Design review: a helical minibinder for a STAS/SEC14 domain-containing protein

The target is a STAS/SEC14 domain-containing protein from Burkholderiales, and the sequence used here may be only one domain of it. The binder is a minibinder of 66 residues, built from helices. Every structure and every outcome below is computed, not measured; the binding effects are plausible, but they remain predictions.

Target sequence: MERHIINPNCVALRDGSASFTFIRLKPGLLRVDVRGVDAGQFGTATLDELRMEVMRYQPLELYIHTDDSVSVTVPVAEEWTRFFAQHRTSLKRVWVYAGSKLMNLTVAIAQHRSQTGNLIQIFSDSELFEDALQRALA

Starting binder sequence: MEREERRRVIREIFVSALPLAREIARETGNEEFAIAARFLERFLALLEENPSLYDNPDRVLERLLQ

Here is the predicted structure of the unmutated complex.
Amino acid sequence: MERHIINPNCVALRDGSASFTFIRLKPGLLRVDVRGVDAGQFGTATLDELRMEVMRYQPLELYIHTDDSVSVTVPVAEEWTRFFAQHRTSLKRVWVYAGSKLMNLTVAIAQHRSQTGNLIQIFSDSELFEDALQRALA
Amino acid sequence: MEREERRRVIREIFVSALPLAREIARETGNEEFAIAARFLERFLALLEENPSLYDNPDRVLERLLQ
């Protein structure tokens, strides 16, 4: 697993063809671009990046983009939803684009099992997700 | 990730999701999870016949949703 600082507002974590790119669009607004398959090989590194961002710029608006290449195991998704539940007072919103039905199902299972309720909003329409992000930037 | 390893991970995601979807459906009566469990059952049966379906799982899930 490799960590790359692309610029002061952009960090990428890579392991083979899988990657997480953390993009600070402005203080308190973070975009995360995900590619490939996460079976747990990133350990704590992905959520450690997110934890540092939450501590620095809470309340945080979080926009996670998972294209149709992305699949994650249920335990990985549950670690993320548990993190969101633990930091609920520090997260203004968590919006996720799910580019595949499998990803959508995996997140739904993780939400239920972590008892996060309606903390996470899932978009299946890419344009609606990007429009919502653009409105948040304005 | 290698094609065969990717297929194995995707298969494990489906295999682990099926009993969880069933459990949630029983515990809550939520039809969405009951529907998901039935689709996962059909999909896994198809995959026993044709493992290449793991290459495009969403296409197979879309067909089963009809």
């Amino acid at each position: 697993m490799e960590r790359h600082i692309i610029n002061p507002n952009c960090v990428a974590l890579r392991d083979g063809s899988a990657s997480f790119t953390f993009i600070r669009l402005k203080p308190g607004l973070l975009r995360v671009d995900v590619r490939g398959v996460d079976a747990g090989q990133f350990g704590t590194a992905t959520l450690d990046e997110l934890r540092m961002e939450v501590m620095r710029y809470q309340p945080l608006e979080l926009y996670i983009h998972t294209d149709d290449s992305v699949s994650v195991t249920v335990p990985v998704a549950e670690e993320w939803t548990r993190f969101f539940a633990q930091h609920r007072t520090s997260l203004k919103r968590v919006w996720v684009y799910a580019g595949s039905k499998l990803m959508n199902l995996t997140v739904a299972i993780a939400q239920h099992r972590s008892q996060t309720g309606n903390l996470i909003q899932i978009f299946s329409d890419s344009e609606l997700f990007e429009d919502a992000l653009q409105r948040a930037l304005a | 990730m290698e094609r065969e390893e990717r297929r194995r991970v995707i298969r494990e995601i489906f295999v682990s999701a099926l009993p969880l979807a069933r459990e949630i459906a029983r515990e809550t009566g939520n039809e969405e999870f009951a529907i998901a469990a039935r689709f996962l059952e059909r999909f896994l049966a198809l995959l026993e016949e044709n493992p290449s379906l793991y290459d495009n799982p969403d296409r197979v899930l879309e067909r089963l949703l009809q």

The site on the target combines one helical face with the loops beside it. The helical part runs from Lys101 to Arg113 and presents Leu102, Leu105, Ala108 and Ile109 as a greasy strip, with Thr106, His112 and Arg113 adding polarity and charge. Val74 sits on a second helix close by. The loops contribute Val37, Ala39, the stretch from Asp68 to Thr73, and Gly99 with Ser100. In the starting model, helix 1 of the binder lies along much of this surface, helix 2 covers Leu105, Ala108 and Ile109, and helix 4 reaches Ser100, Lys101 and Leu102. Each round below is compared with the running best, which at first is the starting design.

The first round puts threonine in place of Ile24. This residue is on helix 1 of the binder, where its side chain rests against the target's Ile109 and His112. Flag on threonine at 24: possible affinity loss, and the predicted drop is large. The running best is unchanged. The variant's modelled placement is too uncertain for its contacts to be read. A likely reason is polarity: threonine puts a hydroxyl where isoleucine offered only hydrocarbon to Ile109.

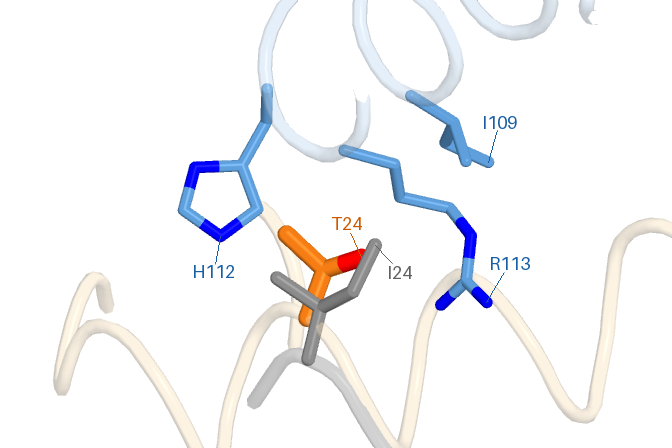
Threonine in place of Ile24, with the target's Ile109, His112 and Arg113; the old side chain is gray, the new one orange and the target's residues blue. In every panel, a dashed line is a polar contact in that particular model; a bond that most other predictions lack is treated as absent in the text.

The next round moves to helix 2 and puts tryptophan in place of Leu40, which touches the target's Leu105. With tryptophan at 40, the predicted affinity of the binder for the target falls, and the starting design stays in front. No trustworthy contacts can be given for the new side chain. Size is the probable issue, since tryptophan is much bulkier than leucine and may not fit the space beside Leu105.

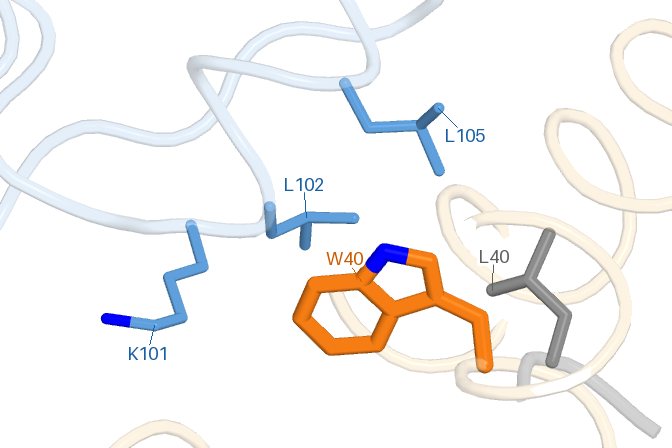
Tryptophan in place of Leu40, with the target's Lys101, Leu102 and Leu105.

Four changes on helix 1 come together in this round: leucine in place of Ile13, valine in place of Phe14, lysine in place of Glu23 and leucine in place of Glu27. Ile13 packs against the target's Ser71, Val72, Thr73 and Leu102, and Phe14 also covers Leu102. Glu23 forms a salt bridge with the target's Arg113, while Glu27 only grazes His112. The combined substitution is predicted to reduce affinity for the target by a large margin, and none of it is carried forward. The model does not settle on a clear interface. Lysine at 23 would set positive charge near Arg113, which may contribute, but the four changes cannot be separated.

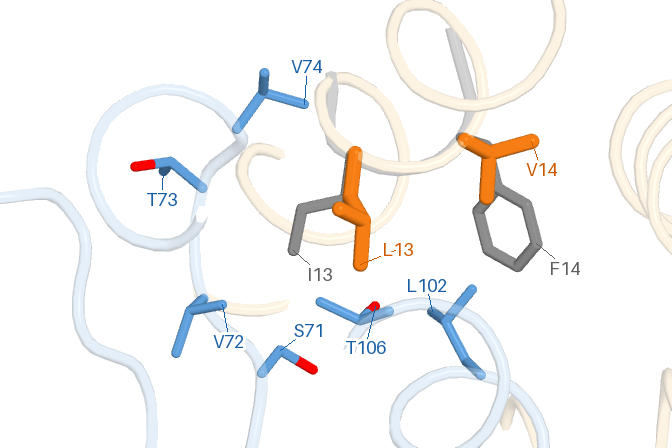
Leucine in place of Ile13 and valine in place of Phe14, with the target's Ser71, Val72, Thr73, Val74, Leu102 and Thr106.

Another set of four follows: asparagine in place of Met1, glutamate in place of Val9, serine in place of Ala17 and glutamate in place of Leu40. Met1, in the loop before helix 1, makes a hydrogen bond through its own backbone to the target's Ser17 and packs on Val37. Val9 lies against Val37 and Ala39, Ala17 comes lightly near Ile109, and Leu40 covers Leu105. Next to the running best, this variant is predicted to bind the target far worse, so the starting design is kept. Its contacts cannot be assigned with confidence. Two of the changes would put a negative charge against hydrophobic target residues, a plausible cost, though no single change can be blamed.

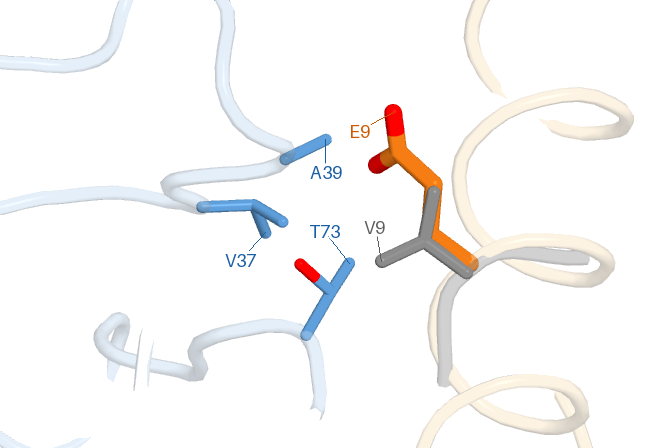
Glutamate in place of Val9, with the target's Val37, Ala39 and Thr73.

Position 24 returns, this time with tyrosine in place of Ile24, the residue that sits on the target's Ile109 and His112. Logged: tyrosine at 24. Predicted affinity for the target: much worsened. The change is dropped. Again the modelled pose is too unsure to show where the new side chain goes. Tyrosine is larger than isoleucine and carries a hydroxyl, so crowding near Ile109 is a reasonable inference.

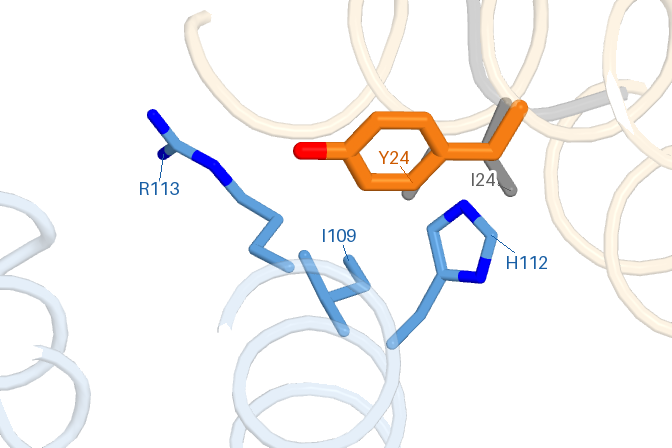
Tyrosine in place of Ile24, with the target's Ile109, His112 and Arg113.

This round pairs tyrosine in place of Ser16 with arginine in place of Phe33. Ser16, on helix 1, makes only slight contact with the target's Val74. Phe33, on helix 2, packs its ring against Ala108 and Ile109. Predicted engagement of the target by the double variant wanes sharply, and the starting design remains the running best. No dependable interface emerges from the model. Arginine would trade an aromatic surface for a positive charge over a hydrophobic patch, which may hurt, but the tyrosine could be responsible as well.

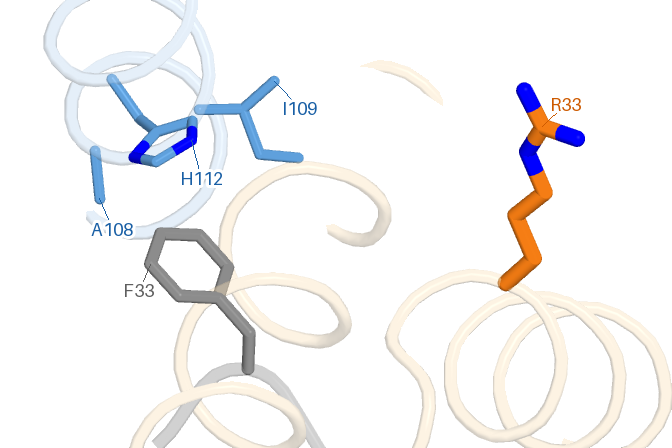
Arginine in place of Phe33, laid onto the earlier design's pose, with the target's Ala108, Ile109 and His112.

Here histidine goes in place of Ala17 and glutamine in place of Glu32. Ala17, on helix 1, has only a light touch on the target's Ile109, and Glu32, on helix 2, has no steady contact. Flag on the pair: possible affinity gain, by prediction. Both changes are carried forward in a new running best. His17 now packs on Val74, Leu102, Leu105 and Thr106 and hydrogen-bonds to Thr106, while Gln32 lies loosely near Asn104 and Ala108. Ser16 gains packing on Val74, and Ala21 on Leu105; Met1 and Val9 lose their packing on Val37, and Leu20 its packing on Arg113. Histidine probably helps by filling space that alanine left open and adding a polar partner for Thr106, although the glutamine came with it.

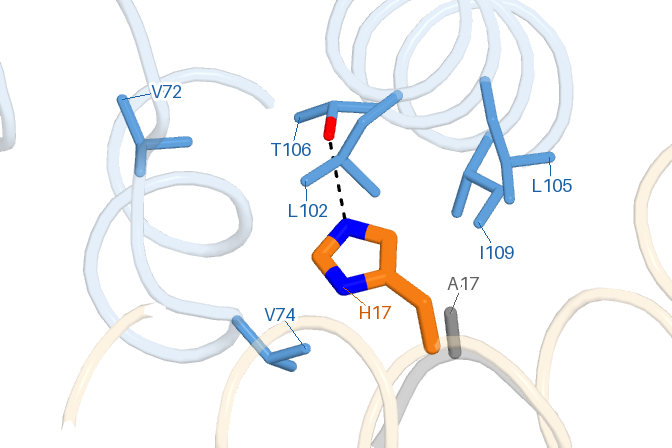
Histidine in place of Ala17, with the target's Val72, Val74, Leu102, Leu105, Thr106 and Ile109.

Isoleucine in place of Val9 is next. In the current model, Val9 on helix 1 comes only lightly near the target's Val37, Ala39 and Thr73. With isoleucine at 9, the predicted affinity of the binder for the target stays about where it was, and the change is not kept. Ile9 packs on Ala39, but Ile13 loses its contact with Leu102. The slightly longer hydrocarbon side chain seems to gain a little at one end of the helix while something is given up elsewhere.

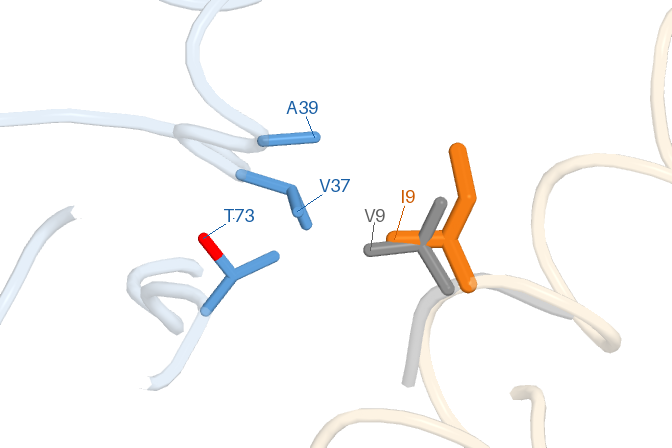
Isoleucine in place of Val9, with the target's Val37, Ala39 and Thr73.

On helix 2, leucine takes the place of Ala36, which packs on the target's Leu105. The leucine substitution is predicted to reduce affinity for the target, and alanine is retained. The contact list itself does not explain this, because Leu36 still packs on Leu105. The larger side chain may be pushing on a space that alanine already fits.

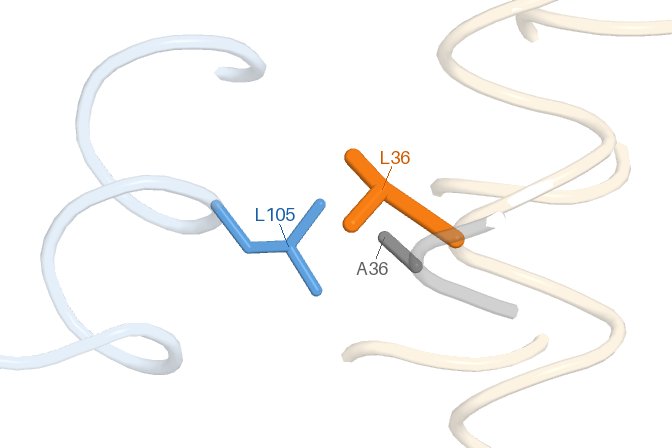
Leucine in place of Ala36, with the target's Leu105.

Alanine in place of Ile10 trims a helix 1 side chain that now packs on the target's Val37. Next to the running best, the alanine variant is predicted to bind the target about equally well, and it is not carried forward. Ala10 makes no steady contact, and Leu40 also loses its packing on Leu105. Apparently the contact between Ile10 and Val37 contributes little in this model, since removing most of the side chain costs almost nothing.

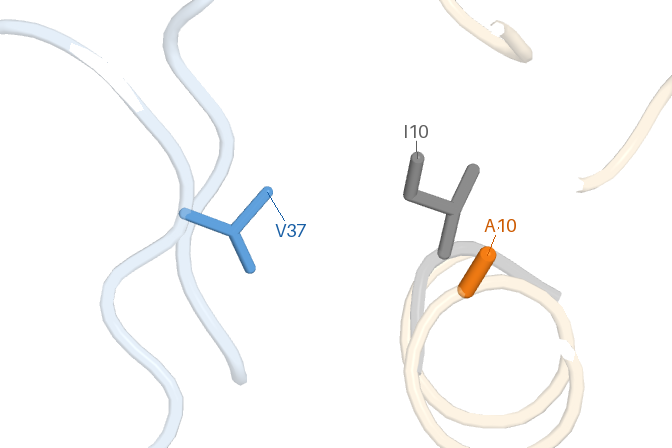
Alanine in place of Ile10, with the target's Val37.

This round combines methionine in place of Ile13 with serine in place of Glu27. Ile13 packs on the target's Ser71, Val72, Thr73 and Leu102; Glu27 makes slight contact with His112. Logged: methionine at 13 with serine at 27. Predicted affinity for the target: worsened. Both are set aside. The predicted complex is not firm enough to list new contacts. Methionine is longer and more flexible than isoleucine and may suit the spot less well, yet the loss of negative charge at 27 could matter too.

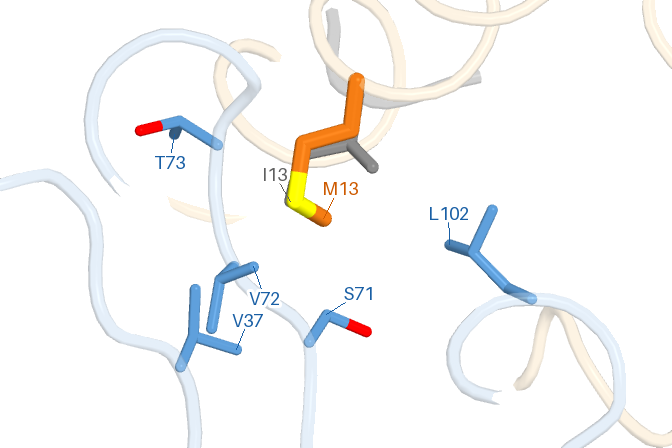
Methionine in place of Ile13, with the target's Val37, Ser71, Val72, Thr73 and Leu102.

Helix 4 is tested with asparagine in place of Asp58. In the running best, Asp58 has no steady contact with the target. Predicted engagement of the target by the asparagine variant intensifies, and the change is carried forward. The side chain of Asn58 now hydrogen-bonds to the backbone of the target's Asp68 and Val70 and packs on Ser100, although Ile13 loses its packing on Leu102. Charge offers a simple explanation: asparagine is neutral, so it can approach Asp68 without the repulsion an aspartate would meet.

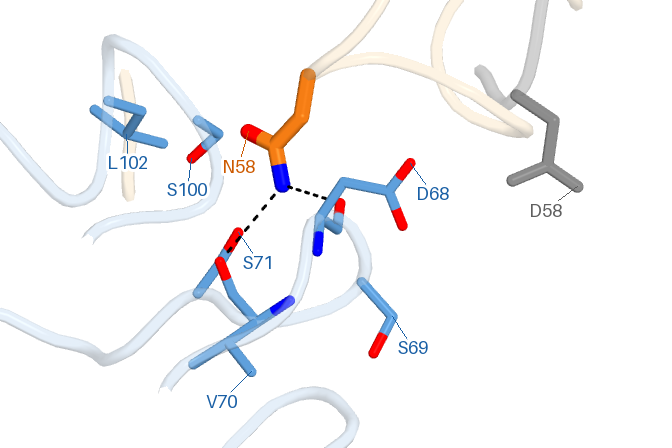
Asparagine in place of Asp58, the old binder laid onto the new pose, with the target's Asp68, Ser69, Val70, Ser71, Ser100 and Leu102.

Methionine in place of Ile13 appears again, now alongside asparagine in place of Glu23. Ile13 packs on the target's Ser71, Val72 and Thr73, whereas Glu23 has no steady contact in the current model. Flag on the pair: possible affinity loss, predicted to be large. Neither change is kept. Met13 holds all three contacts and adds Val37, and Asn23 touches nothing steadily, so the contacts do not explain the drop. Asparagine does remove a negative charge that could otherwise face Arg113, but which change does the damage is open.

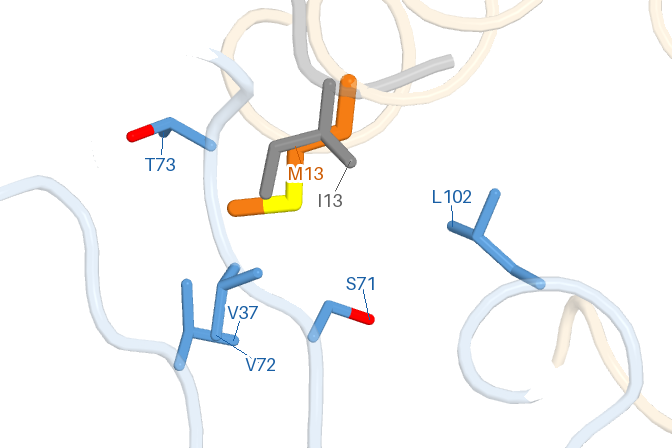
Methionine in place of Ile13, with the target's Val37, Ser71, Val72, Thr73 and Leu102.

Two modest changes come together here: tyrosine in place of Phe14 on helix 1 and aspartate in place of Glu62 on helix 4. Phe14 packs on the target's Leu102, and Glu62 makes only light contact with Lys101. With both in place, the predicted affinity of the binder for the target rises, and the pair joins the running best. Tyr14 keeps its packing on Leu102. Asp62 packs on Ser100 and Lys101, and its side chain hydrogen-bonds to the backbone of Lys101. Asn58 adds a hydrogen bond to Ser71, and Arg59 now packs on Asp68. The shorter acid may fit better beside Lys101, but the tyrosine shares the result.

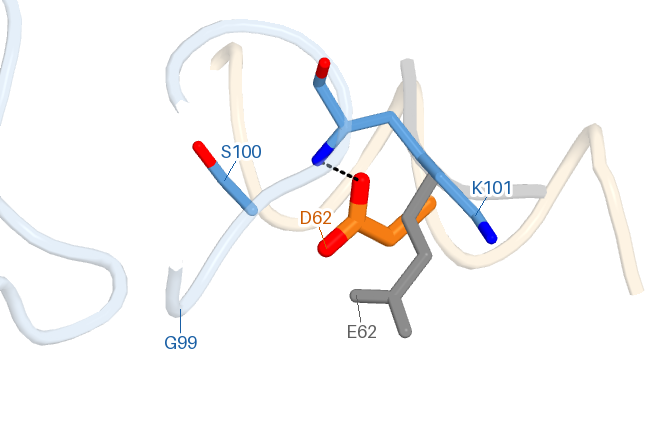
Aspartate in place of Glu62, with the target's Gly99, Ser100 and Lys101.

Valine in place of Ser16 revisits the helix 1 position that packs on the target's Val74. The valine substitution is predicted to reduce affinity for the target by a large margin, and serine stays. Val16 has no steady contact. His17 gains Ile109, but Ile13 loses Ser71, Ala21 loses Leu105 and Asp62 loses its packing on Lys101. The added bulk probably disturbs how helix 1 lies on the target, as the losses are spread along the interface.

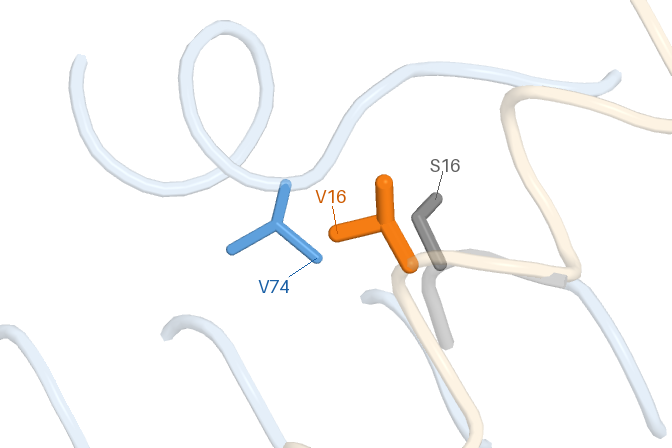
Valine in place of Ser16, with the target's Val74.

Valine also goes in place of Ile24, which packs on the target's Ile109 and His112. Next to the running best, this valine variant is predicted to bind the target better, and it is carried forward. Val24 keeps both contacts. Around it, Glu23 and Glu27 form salt bridges with Arg113, and Thr28 packs on His112. A slightly smaller side chain that is still fully hydrophobic may let the helix sit closer here.

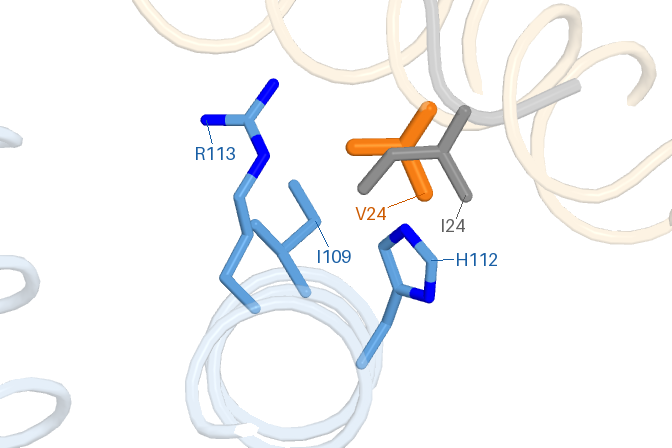
Valine in place of Ile24, with the target's Ile109, His112 and Arg113.

Arginine in place of Pro19 changes a helix 1 residue that has no steady contact with the target. Logged: arginine at 19. Predicted affinity for the target: improved. It enters the running best. Arg19 makes no steady contact either, so nothing at the interface accounts for the gain, and the cause stays open.

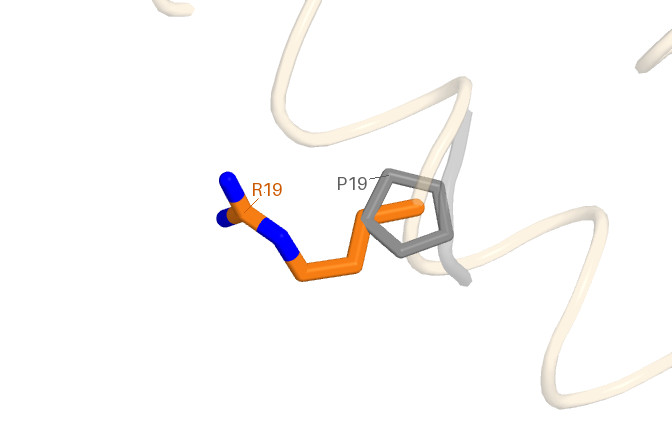
Arginine in place of Pro19, with no target residue close enough to be drawn.

Alanine in place of Val15 is another change on helix 1 away from the target; Val15 has no steady contact with it. Predicted engagement of the target by the alanine variant persists about unchanged, and valine is retained. Ala15 makes no steady contact, and Arg59 loses its packing on Asp68. Shortening a side chain that does not face the target appears to matter little.

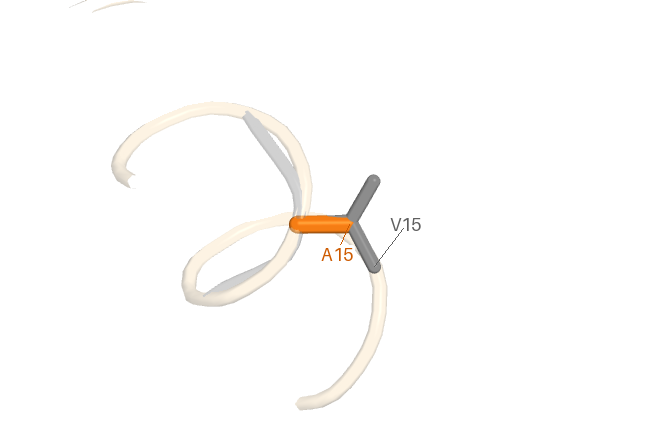
Alanine in place of Val15, with no target residue close enough to be drawn.

Four changes are made at once: glycine in place of Ser16, arginine in place of Ile35, arginine in place of Glu41 and leucine in place of Tyr54. Ser16 packs on the target's Val74; the other three, on helices 2 and 3, have no steady contact. Flag on the set: possible affinity gain, again only a prediction. All four are carried forward. Gly16 just grazes Val74, and the other new residues still do not reach the target steadily. The contacts therefore do not explain the improvement, and none of the four can be singled out.

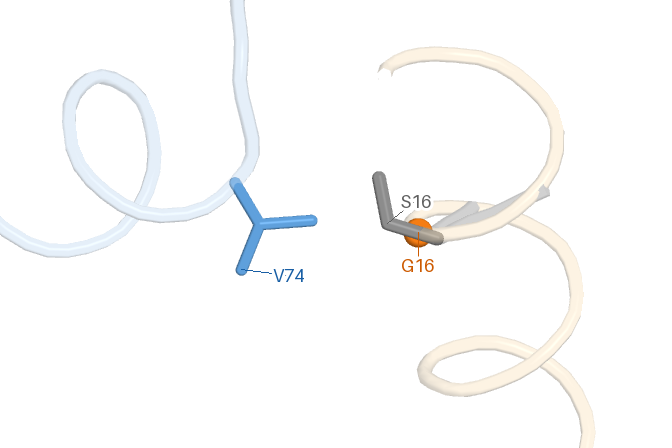
Glycine in place of Ser16, with the target's Val74.

That last variant is the overall best, and it is predicted to bind far better than the starting design.

Final binder sequence: MEREERRRVIREIYVGHLRLAREVARETGNEQFARAARFLRRFLALLEENPSLLDNPNRVLDRLLQ

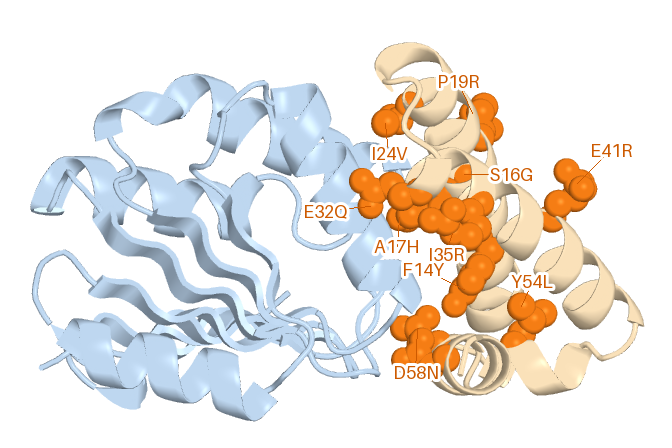
The whole final complex, with the target pale blue, the binder pale orange and the side chains that differ from the start shown as orange spheres.

What the predictions favor for this target is a helix 1 that is hydrophobic where it meets the greasy strip, small where it runs close, and acidic near Arg113. Position 24 is the clearest case: a compact, purely hydrocarbon side chain suits Ile109 and His112, valine is favored over isoleucine, and threonine and tyrosine are both heavily disfavored. Position 16, near Val74, should stay small. Valine alone is costly there, and tyrosine fails in company, while serine and glycine both occur in favored designs. Isoleucine is the safer choice at 13, against Ser71, Val72 and Thr73, since leucine and methionine appear only in weaker variants, though always with other changes. An aromatic residue at 14 covers Leu102, and histidine at 17 reaches Leu102 and Thr106. Glutamates at 23 and 27 can pair with Arg113, so swapping them for neutral or positive residues looks risky, if not proven in isolation.

On helix 2, Phe33 covers Leu105, Ala108 and Ile109, and a charge there is best avoided, with the caution that arginine was only tried beside another change. Alanine at 36 is preferred to leucine against Leu105, and tryptophan at 40 is too much. On helix 4, a neutral asparagine at 58 serves the loop from Asp68 to Ser71, Arg59 complements Asp68 with a salt bridge, and aspartate at 62 suits Ser100 and Lys101, though its benefit was not separated from that of Tyr14. Positions 9 and 10 tolerate the small hydrophobic changes tried and offer little to gain. Finally, the gain from arginine at 19 is a reminder that residues away from the target can shift the prediction for reasons the contacts do not show.